# Designing a minibinder against a KTSC domain-containing protein

The target is a KTSC domain-containing protein from Idiomarina ramblicola.

Target sequence: MFKRIQEQTHQLGDTQITVSYDRLTSRFVITSGSEVSYSKLLFFIPFTTSKVSISQTIYSVKILSLIIWRAKLLHNGLTVIPELLEKRRSKSIGSLVYSTLMGVLRVFS

Starting binder: NFLEGMSEEELMAFMQEIQFMQAQMEVMEMFEDVKASGSPENKAYFIDGLKEAIKLYGEKSPPAKDFYSKILYLILNN

Co-folded model of the target and the binder:
Amino acid sequence: MFKRIQEQTHQLGDTQITVSYDRLTSRFVITSGSEVSYSKLLFFIPFTTSKVSISQTIYSVKILSLIIWRAKLLHNGLTVIPELLEKRRSKSIGSLVYSTLMGVLRVFS
Amino acid sequence: NFLEGMSEEELMAFMQEIQFMQAQMEVMEMFEDVKASGSPENKAYFIDGLKEAIKLYGEKSPPAKDFYSKILYLILNN
């Protein structure tokens, strides 16, 4: 099934957030309710840390978008959500395995 | 340990190459899905996204050339 936007919802205290990623433009978005709390184009940004305000609380979002995907949410230095887009992380591990296999095949041929 | 011994210039080029490969793999997966779905709406949505991606990567970049060929395929095989 064709899917351009990867999404996942999370419960953050009493607030539900939706995290989305556009696979074609690399736009990463966190929405709480109907309000966009964070939006960033990750184009050529392999790692970034940003502050984000969600329901009057300041969090940090850390995103690694190169090789192995990891996006986590922190509050006061403590991880509150270890992975914001779980399927994207799983897929990045699979892509790394595929790339390694193709590299090995290239050496042998 | 592969990254040790690389100059800053070599590291940036290596990172760019990985980003291009990842983008092309992402697009290939979506391209196969959109061919399987057959929906005109899905094809148009994907083509519009590819056009935007081409602008981001630069029209003469290796990813953009790949994306453009996929747009042409979808137009010609519909």
């Amino acid at each position: 099934m064709f899917k351009r936007i990867q999404e996942q919802t999370h419960q953050l205290g009493d607030t539900q957030i939706t995290v989305s990623y556009d696979r074609l433009t690399s736009r990463f978005v966190i929405t709480s309710g109907s309000e966009v709390s964070y939006s960033k184009l990750l184009f050529f940004i392999p790692f970034t840390t940003s502050k984000v305000s969600i329901s009057q609380t300041i969090y940090s979002v850390k995103i690694l978008s190169l090789i192995i995907w990891r996006a986590k949410l922190l509050h006061n230095g403590l991880t509150v959500i270890p992975e914001l887009l779980e399927k994207r992380r799983s897929k990045s591990i699979g892509s790394l395995v595929y790339s390694t296999l193709m590299g090995v095949l290239r050496v042998f041929s | 340990n592969f990254l040790e011994g690389m100059s800053e210039e070599e590291l940036m080029a290596f990172m760019q190459e990985i980003q291009f490969m990842q983008a092309q793999m992402e697009v290939m997966e979506m391209f196969e899905d959109v061919k399987a779905s057959g929906s005109p709406e899905n094809k148009a949505y994907f083509i519009d996204g590819l056009k935007e991606a081409i602008k981001l990567y630069g029209e003469k970049s290796p990813p953009a050339k790949d994306f453009y060929s996929k747009i042409l395929y979808l137009i010609l095989n519909n």

All structures and binding outcomes here are computed predictions, and none has been measured.

## Around the target's Arg23 to Ser26

The first candidate is p.Met15Lys + p.Leu50Gln + p.Glu52Arg. In the starting binder, Met15 rests on target Pro46 and Leu66, Leu50 grazes target Leu24, and Glu52 lies against target Thr25. Computed binding goes down sharply, so the start remains the incumbent, the best design so far. No reliable placement of the binder emerges. Making two hydrophobic side chains polar and reversing a charge could each contribute.

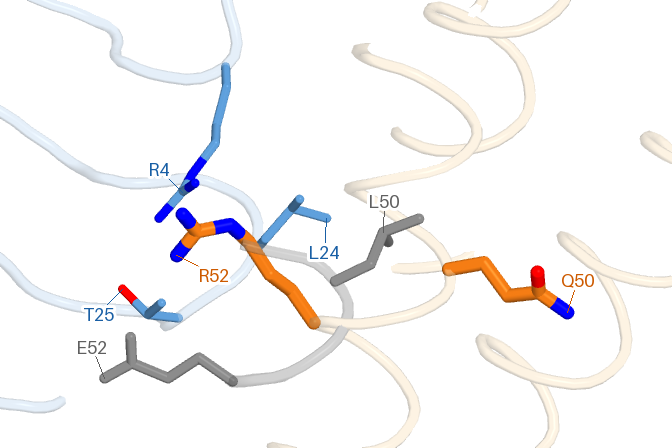
Binder mutations p.Glu52Arg and p.Leu50Gln near target Arg4, Leu24 and Thr25, with old side chains gray, new ones orange and target residues blue. Here and below, any dashes link polar atoms that lie close in one sampled model; the discussion ignores those that don't recur across predictions.

Next comes p.Gln16Met + p.Ala23Lys. Binder Gln16 touches target Phe44, while Ala23 has no lasting partner. The candidate is predicted to bind better and becomes the incumbent. Met16 covers target Phe44 and Pro46. Lys23 leans on target Phe43 and hydrogen-bonds to target Tyr21, Ser26 and the Arg23 backbone, despite the nearby positive charge of target Arg88. The broader contact may explain the gain, though neither mutation can be credited alone.

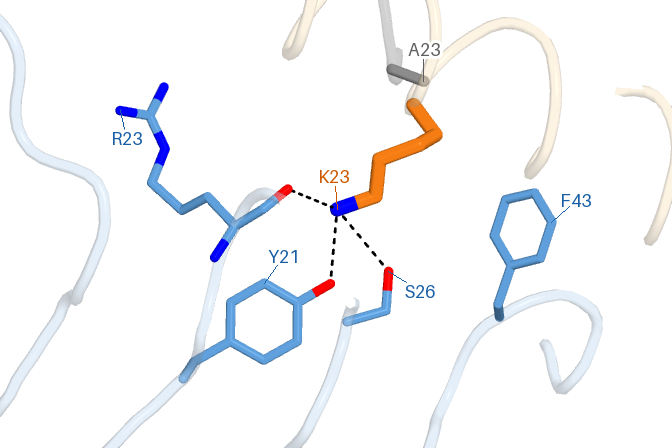
Binder p.Ala23Lys among target Tyr21, Arg23, Ser26 and Phe43.

With p.Lys23Arg + p.Gly49Gln, that lysine changes along with a glycine that skims target Arg4, Leu24 and Thr25. The modelled interface deteriorates greatly. The binder's new arginine touches target Ser26 and Phe43 but lacks the lysine's hydrogen bonds. Gln49 reaches target Phe2 and hydrogen-bonds to target Arg4, which loses contact with binder Tyr45. Either bulkier side chain may crowd the interface.

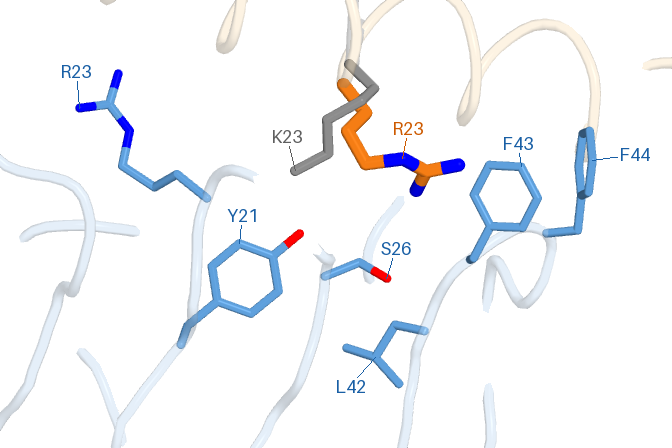
Binder p.Lys23Arg with target Tyr21, Arg23, Ser26 and Phe43.

## The target's hydrophobic loop at Phe44

In p.Gln19Thr + p.Met28Tyr + p.Tyr45Glu, the outgoing Gln19 touches target Phe44 and hydrogen-bonds to target Ser65 and the backbone of target Leu42, Phe44 and Ile45. Met28 has no stable contact, and Tyr45 lies on target Phe2 and Arg4. Computed binding goes up, and all three mutations are kept. Thr19 retains only the Phe44 contact, Tyr28 stays free, and Glu45 keeps the tyrosine's partners. An acid beside target Arg4 is a plausible benefit, and the glutamine's hydrogen bonds appear dispensable.

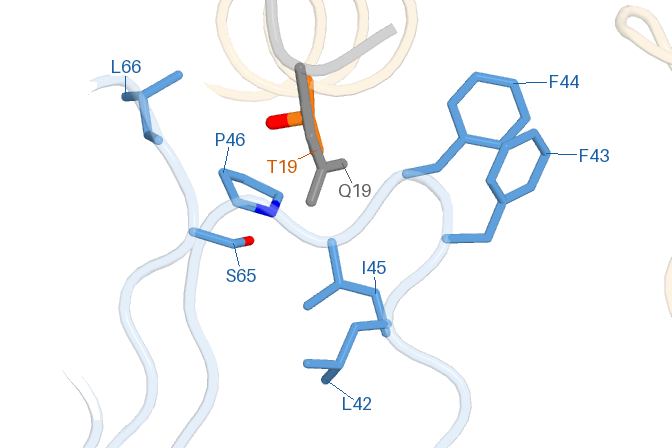
Binder p.Gln19Thr beside target Leu42 to Pro46, Ser65 and Leu66.

The candidate p.Thr19Val + p.Asp48Asn replaces the threonine on target Phe44 and an aspartate that brushes target Arg4. Computed binding holds about level, and the incumbent stays. Val19 adds contacts with target Ile45, Pro46 and Leu66. Valine suits these nonpolar neighbours, yet either small branched side chain seems adequate here.

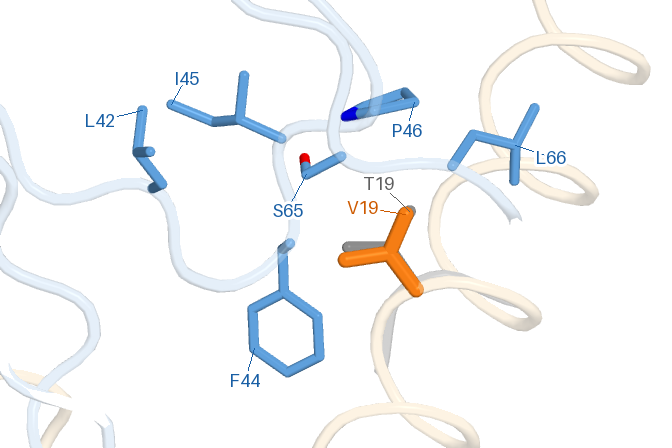
Binder p.Thr19Val with target Phe44, Ile45, Pro46 and Leu66.

Of the residues changed by p.Phe14Met + p.Met16Gln + p.Tyr28Arg, only Met16 steadily touches the target, at Phe44 and Pro46. This candidate is predicted to bind about as well as the incumbent and is not adopted. Gln16 still meets target Pro46, while Met14 and Arg28 find no partner. Glutamine is similar in length to methionine and can probably stand in for it.

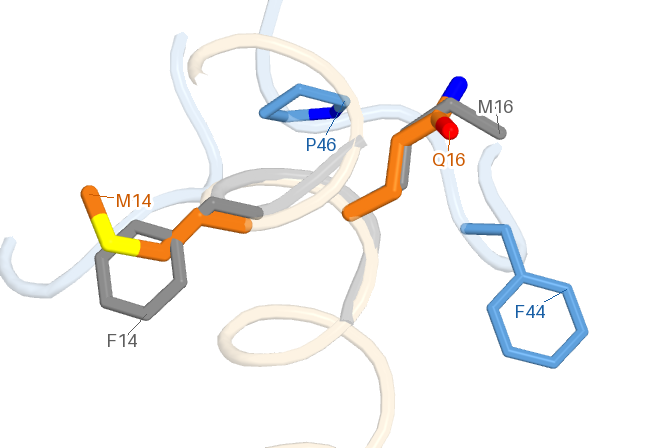
Binder p.Met16Gln and p.Phe14Met, shown with target Phe44 and Pro46.

The pair p.Met16Gln + p.Lys23Asp removes the same methionine and the lysine bonded to target Tyr21, Arg23 and Ser26. The modelled interface neither improves nor deteriorates appreciably, leaving the incumbent in place. Gln16 touches target Phe44 and Pro46, but Asp23 hardly reaches target Tyr21 and Ser26. The lysine's bonds thus look replaceable, perhaps because removing its repulsion with target Arg88 offsets their loss.

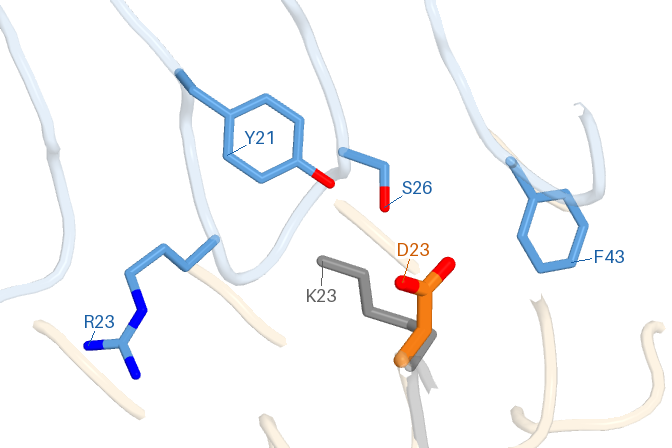
Binder p.Lys23Asp facing target Tyr21, Arg23, Ser26 and Phe43.

## The target's Phe2, Arg4 and Leu24

On the binder's second helix, p.Leu50Met + p.Leu56Tyr alters one leucine at the fringe of target Leu24 and another set against target Thr25 and Leu41. The candidate is predicted to bind worse. Met50 now sits firmly on target Leu24 and Tyr56 keeps both partners, so the contacts do not explain the loss.

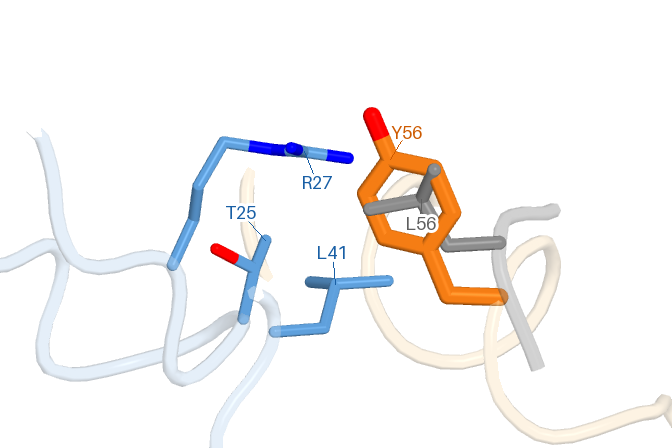
Binder p.Leu56Tyr near target Thr25, Arg27 and Leu41.

Now consider p.Phe20Leu + p.Met30Phe + p.Glu52Gln. Phe20 lies on target Phe43 and Phe44, and Met30 on target Phe2, Arg23 and Leu24. Glu52, near target Asp22 and Thr25, forms a salt bridge with target Arg4. Computed binding drops steeply. Leu20 keeps both partners, Phe30 extends to target Lys3 and Arg4, and Gln52 trades the bridge for a hydrogen bond. The rigid ring may fit poorly, or the missing charge may matter, even though binder Asp48 now pairs with target Arg4.

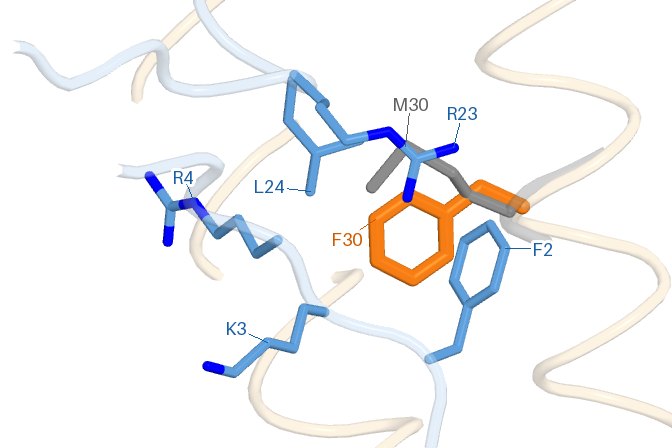
Binder p.Met30Phe amid target Phe2, Lys3, Arg4, Arg23 and Leu24.

The set p.Asp33Thr + p.Glu45Ala + p.Leu50Asn changes Asp33 on target Met1 and Phe2, Glu45 on target Phe2 and Arg4, and Leu50 beside target Leu24. The modelled interface deteriorates severely. Thr33 and Asn50 keep the old contacts, but Ala45 no longer reaches target Arg4. Losing that acid may be costly, and a polar residue at binder position 50 could also disturb the binder's own packing.

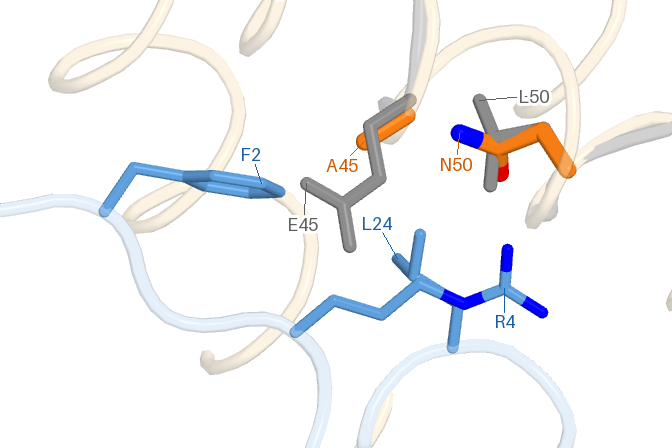
Binder p.Glu45Ala and p.Leu50Asn with target Phe2, Arg4 and Leu24.

In p.Lys23Gln + p.Asn42Thr, the lysine bonded to target Tyr21, Arg23 and Ser26 goes, as does an asparagine on target Phe2. Computed binding goes down. Gln23 bonds instead to the backbone of target Leu42 and Phe44. Thr42 stays on target Phe2, but binder Asp33 loses target Met1 and Phe2. Since aspartate is tolerated at binder position 23, the disturbance around Phe2 is a reasonable suspect.

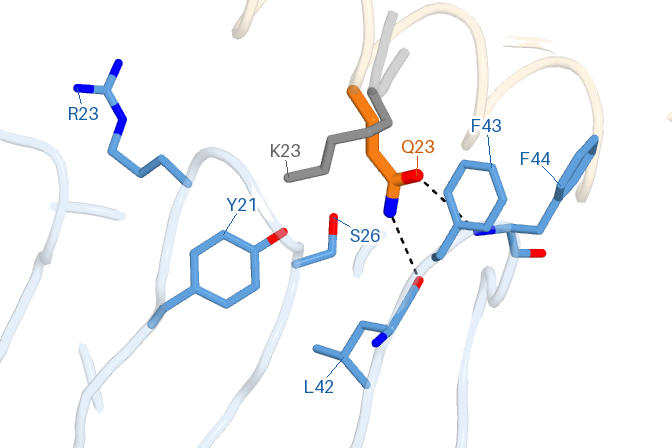
Binder p.Lys23Gln with target Tyr21, Ser26 and Leu42 to Phe44.

The candidate p.Gln22Leu + p.Glu45Ala replaces a glutamine hydrogen-bonded to the backbone of target Ile67, plus the glutamate on target Phe2 and Arg4. It is predicted to bind far worse. Leu22 touches target Leu66, but its side chain cannot hydrogen-bond, and Ala45 scarcely meets the target. Binder Met12 and Met16 also slip off target Pro46. Weakening two separate anchors probably loosens the fit.

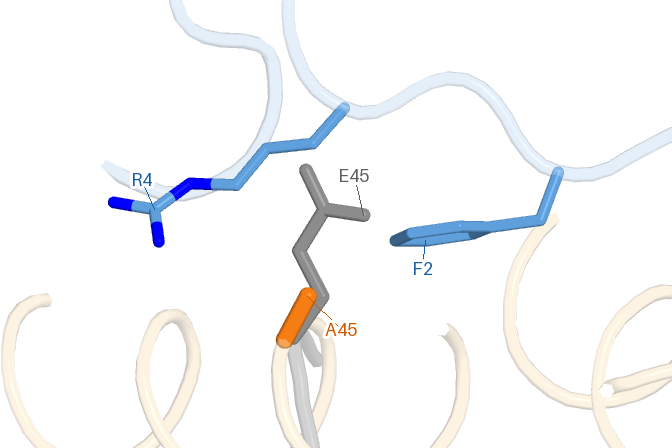
Binder p.Glu45Ala opposite target Phe2 and Arg4.

## The target's basic residues and their surroundings

None of the residues replaced in p.Leu3Glu + p.Lys55Glu + p.Leu76Glu has a persistent target contact. The modelled interface improves, making this candidate the incumbent. The new glutamates also lack steady partners, but binder Glu29 regains a salt bridge with target Arg23 and Val27 meets target Leu24, while some contacts with target Thr25 lapse. The effect seems indirect: a more negative binder may suit this positively charged site.

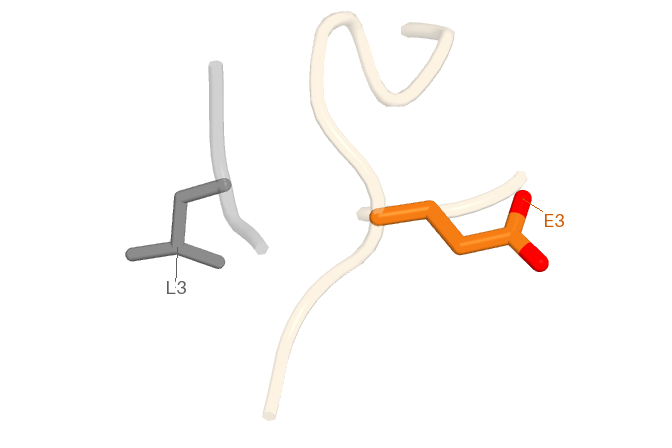
Binder p.Leu3Glu, with the old binder laid onto the new pose and no target residue close enough to draw.

With p.Glu26Ile + p.Asn42Asp + p.Phe46Leu, the changes fall on Glu26, salt-bridged to target Arg23 and Arg88, Asn42 on target Phe2, and Phe46 on target Phe2 and Leu24. Computed binding falls a long way. Asp42 and Leu46 preserve their contacts, whereas Ile26 only brushes target Arg23, and binder Glu29 loses its bridge to that arginine. The broken charge pairs are the likeliest cause.

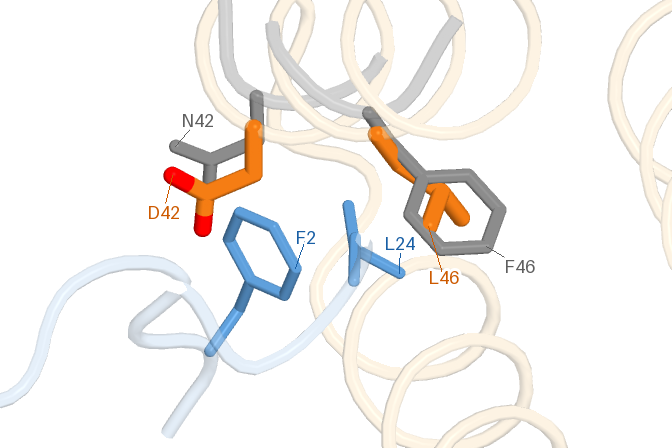
Binder p.Phe46Leu and p.Asn42Asp beside target Phe2 and Leu24.

The combination p.Glu3Leu + p.Met16Gln + p.Glu45Asp involves the unpartnered Glu3, Met16 on target Phe44 and Pro46, and Glu45 on target Phe2 and Arg4. Computed binding is essentially unchanged, and the incumbent stands. Those contacts persist, and Asp45 adds a salt bridge with target Arg4. Either acid apparently serves, and binder Glu3 seems unnecessary for the earlier gain.

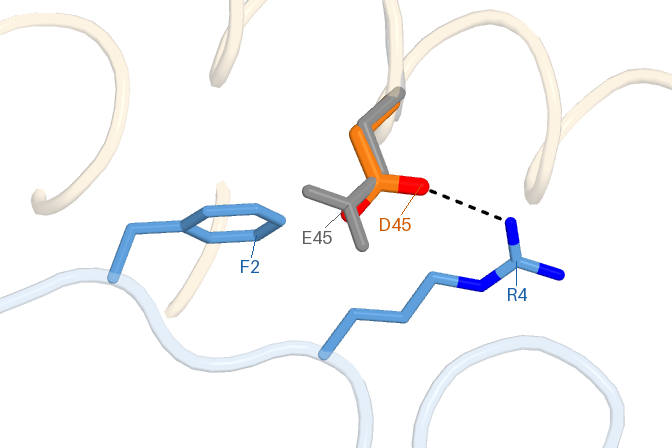
Binder p.Glu45Asp next to target Phe2 and Arg4.

Tyrosines enter through p.Phe20Tyr + p.Asn42Tyr + p.Glu45Tyr, replacing Phe20 on target Phe43 and Phe44, Asn42 on target Phe2, and Glu45 on target Phe2 and Arg4. The modelled interface deteriorates. Tyr20 and Tyr45 keep the same neighbours, but Tyr42 shifts to target Met1 and binder Asp33 loses target Phe2. Poorer coverage of Phe2 and the missing acid near Arg4 may both contribute.

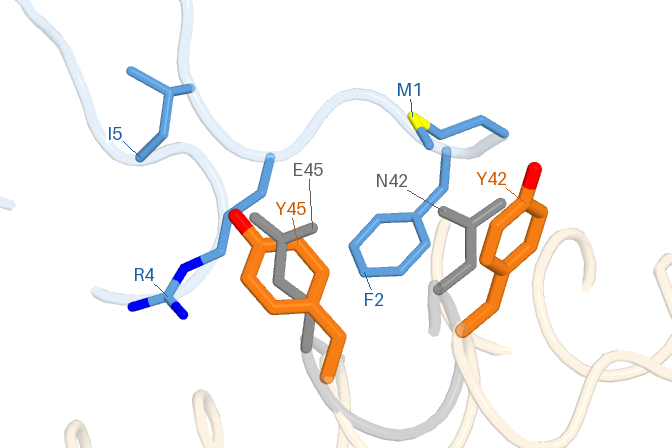
Binder p.Glu45Tyr and p.Asn42Tyr with target Met1, Phe2, Arg4 and Ile5.

## The whole interface

The best design combines p.Leu3Glu + p.Gln16Met + p.Gln19Thr + p.Ala23Lys + p.Met28Tyr + p.Tyr45Glu + p.Lys55Glu + p.Leu76Glu. It is predicted to bind far better than the start, with a confidently modelled interface.

Final binder: NFEEGMSEEELMAFMMEITFMQKQMEVYEMFEDVKASGSPENKAEFIDGLKEAIELYGEKSPPAKDFYSKILYLIENN

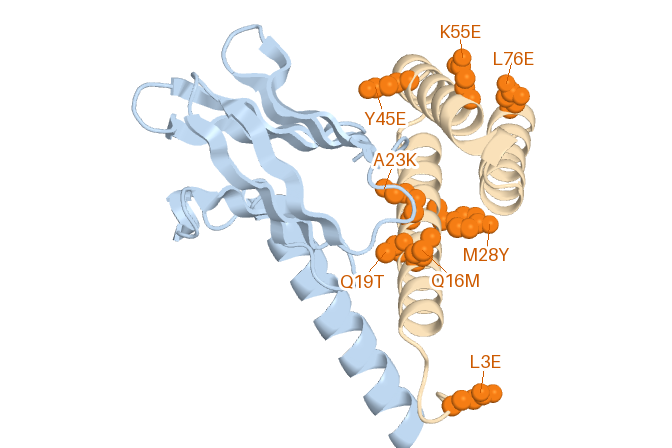
The final complex, with the target pale blue, the binder pale orange and side chains that differ from the start as orange spheres.

The predictions favor a binder that covers the target's hydrophobic loops and offers acids to its basic residues. On the first helix, Met12, Met15, Ile18 and Phe20 together cover target Phe43, Phe44, Pro46, Phe47 and Leu66, while Gln22 hydrogen-bonds to the target backbone. Binder Met30 and Phe46 supply nonpolar surface for target Phe2 and Leu24. Glutamates at binder positions 26 and 29 engage target Arg23, Arg88 and Lys91, and acids at 45 and 52 face target Arg4.

Other binder positions are more permissive: 16 accepts methionine or glutamine, 19 threonine or valine, and 23 lysine or aspartate. Because the mutations come in groups, individual warnings remain inferences. Still, the predictions favor keeping binder Met15, Gln22, Asn42, Leu50 and Leu56, avoiding extra bulk at 30 and 49, and avoiding neutral or positive replacements for the acids at 26, 45 and 52.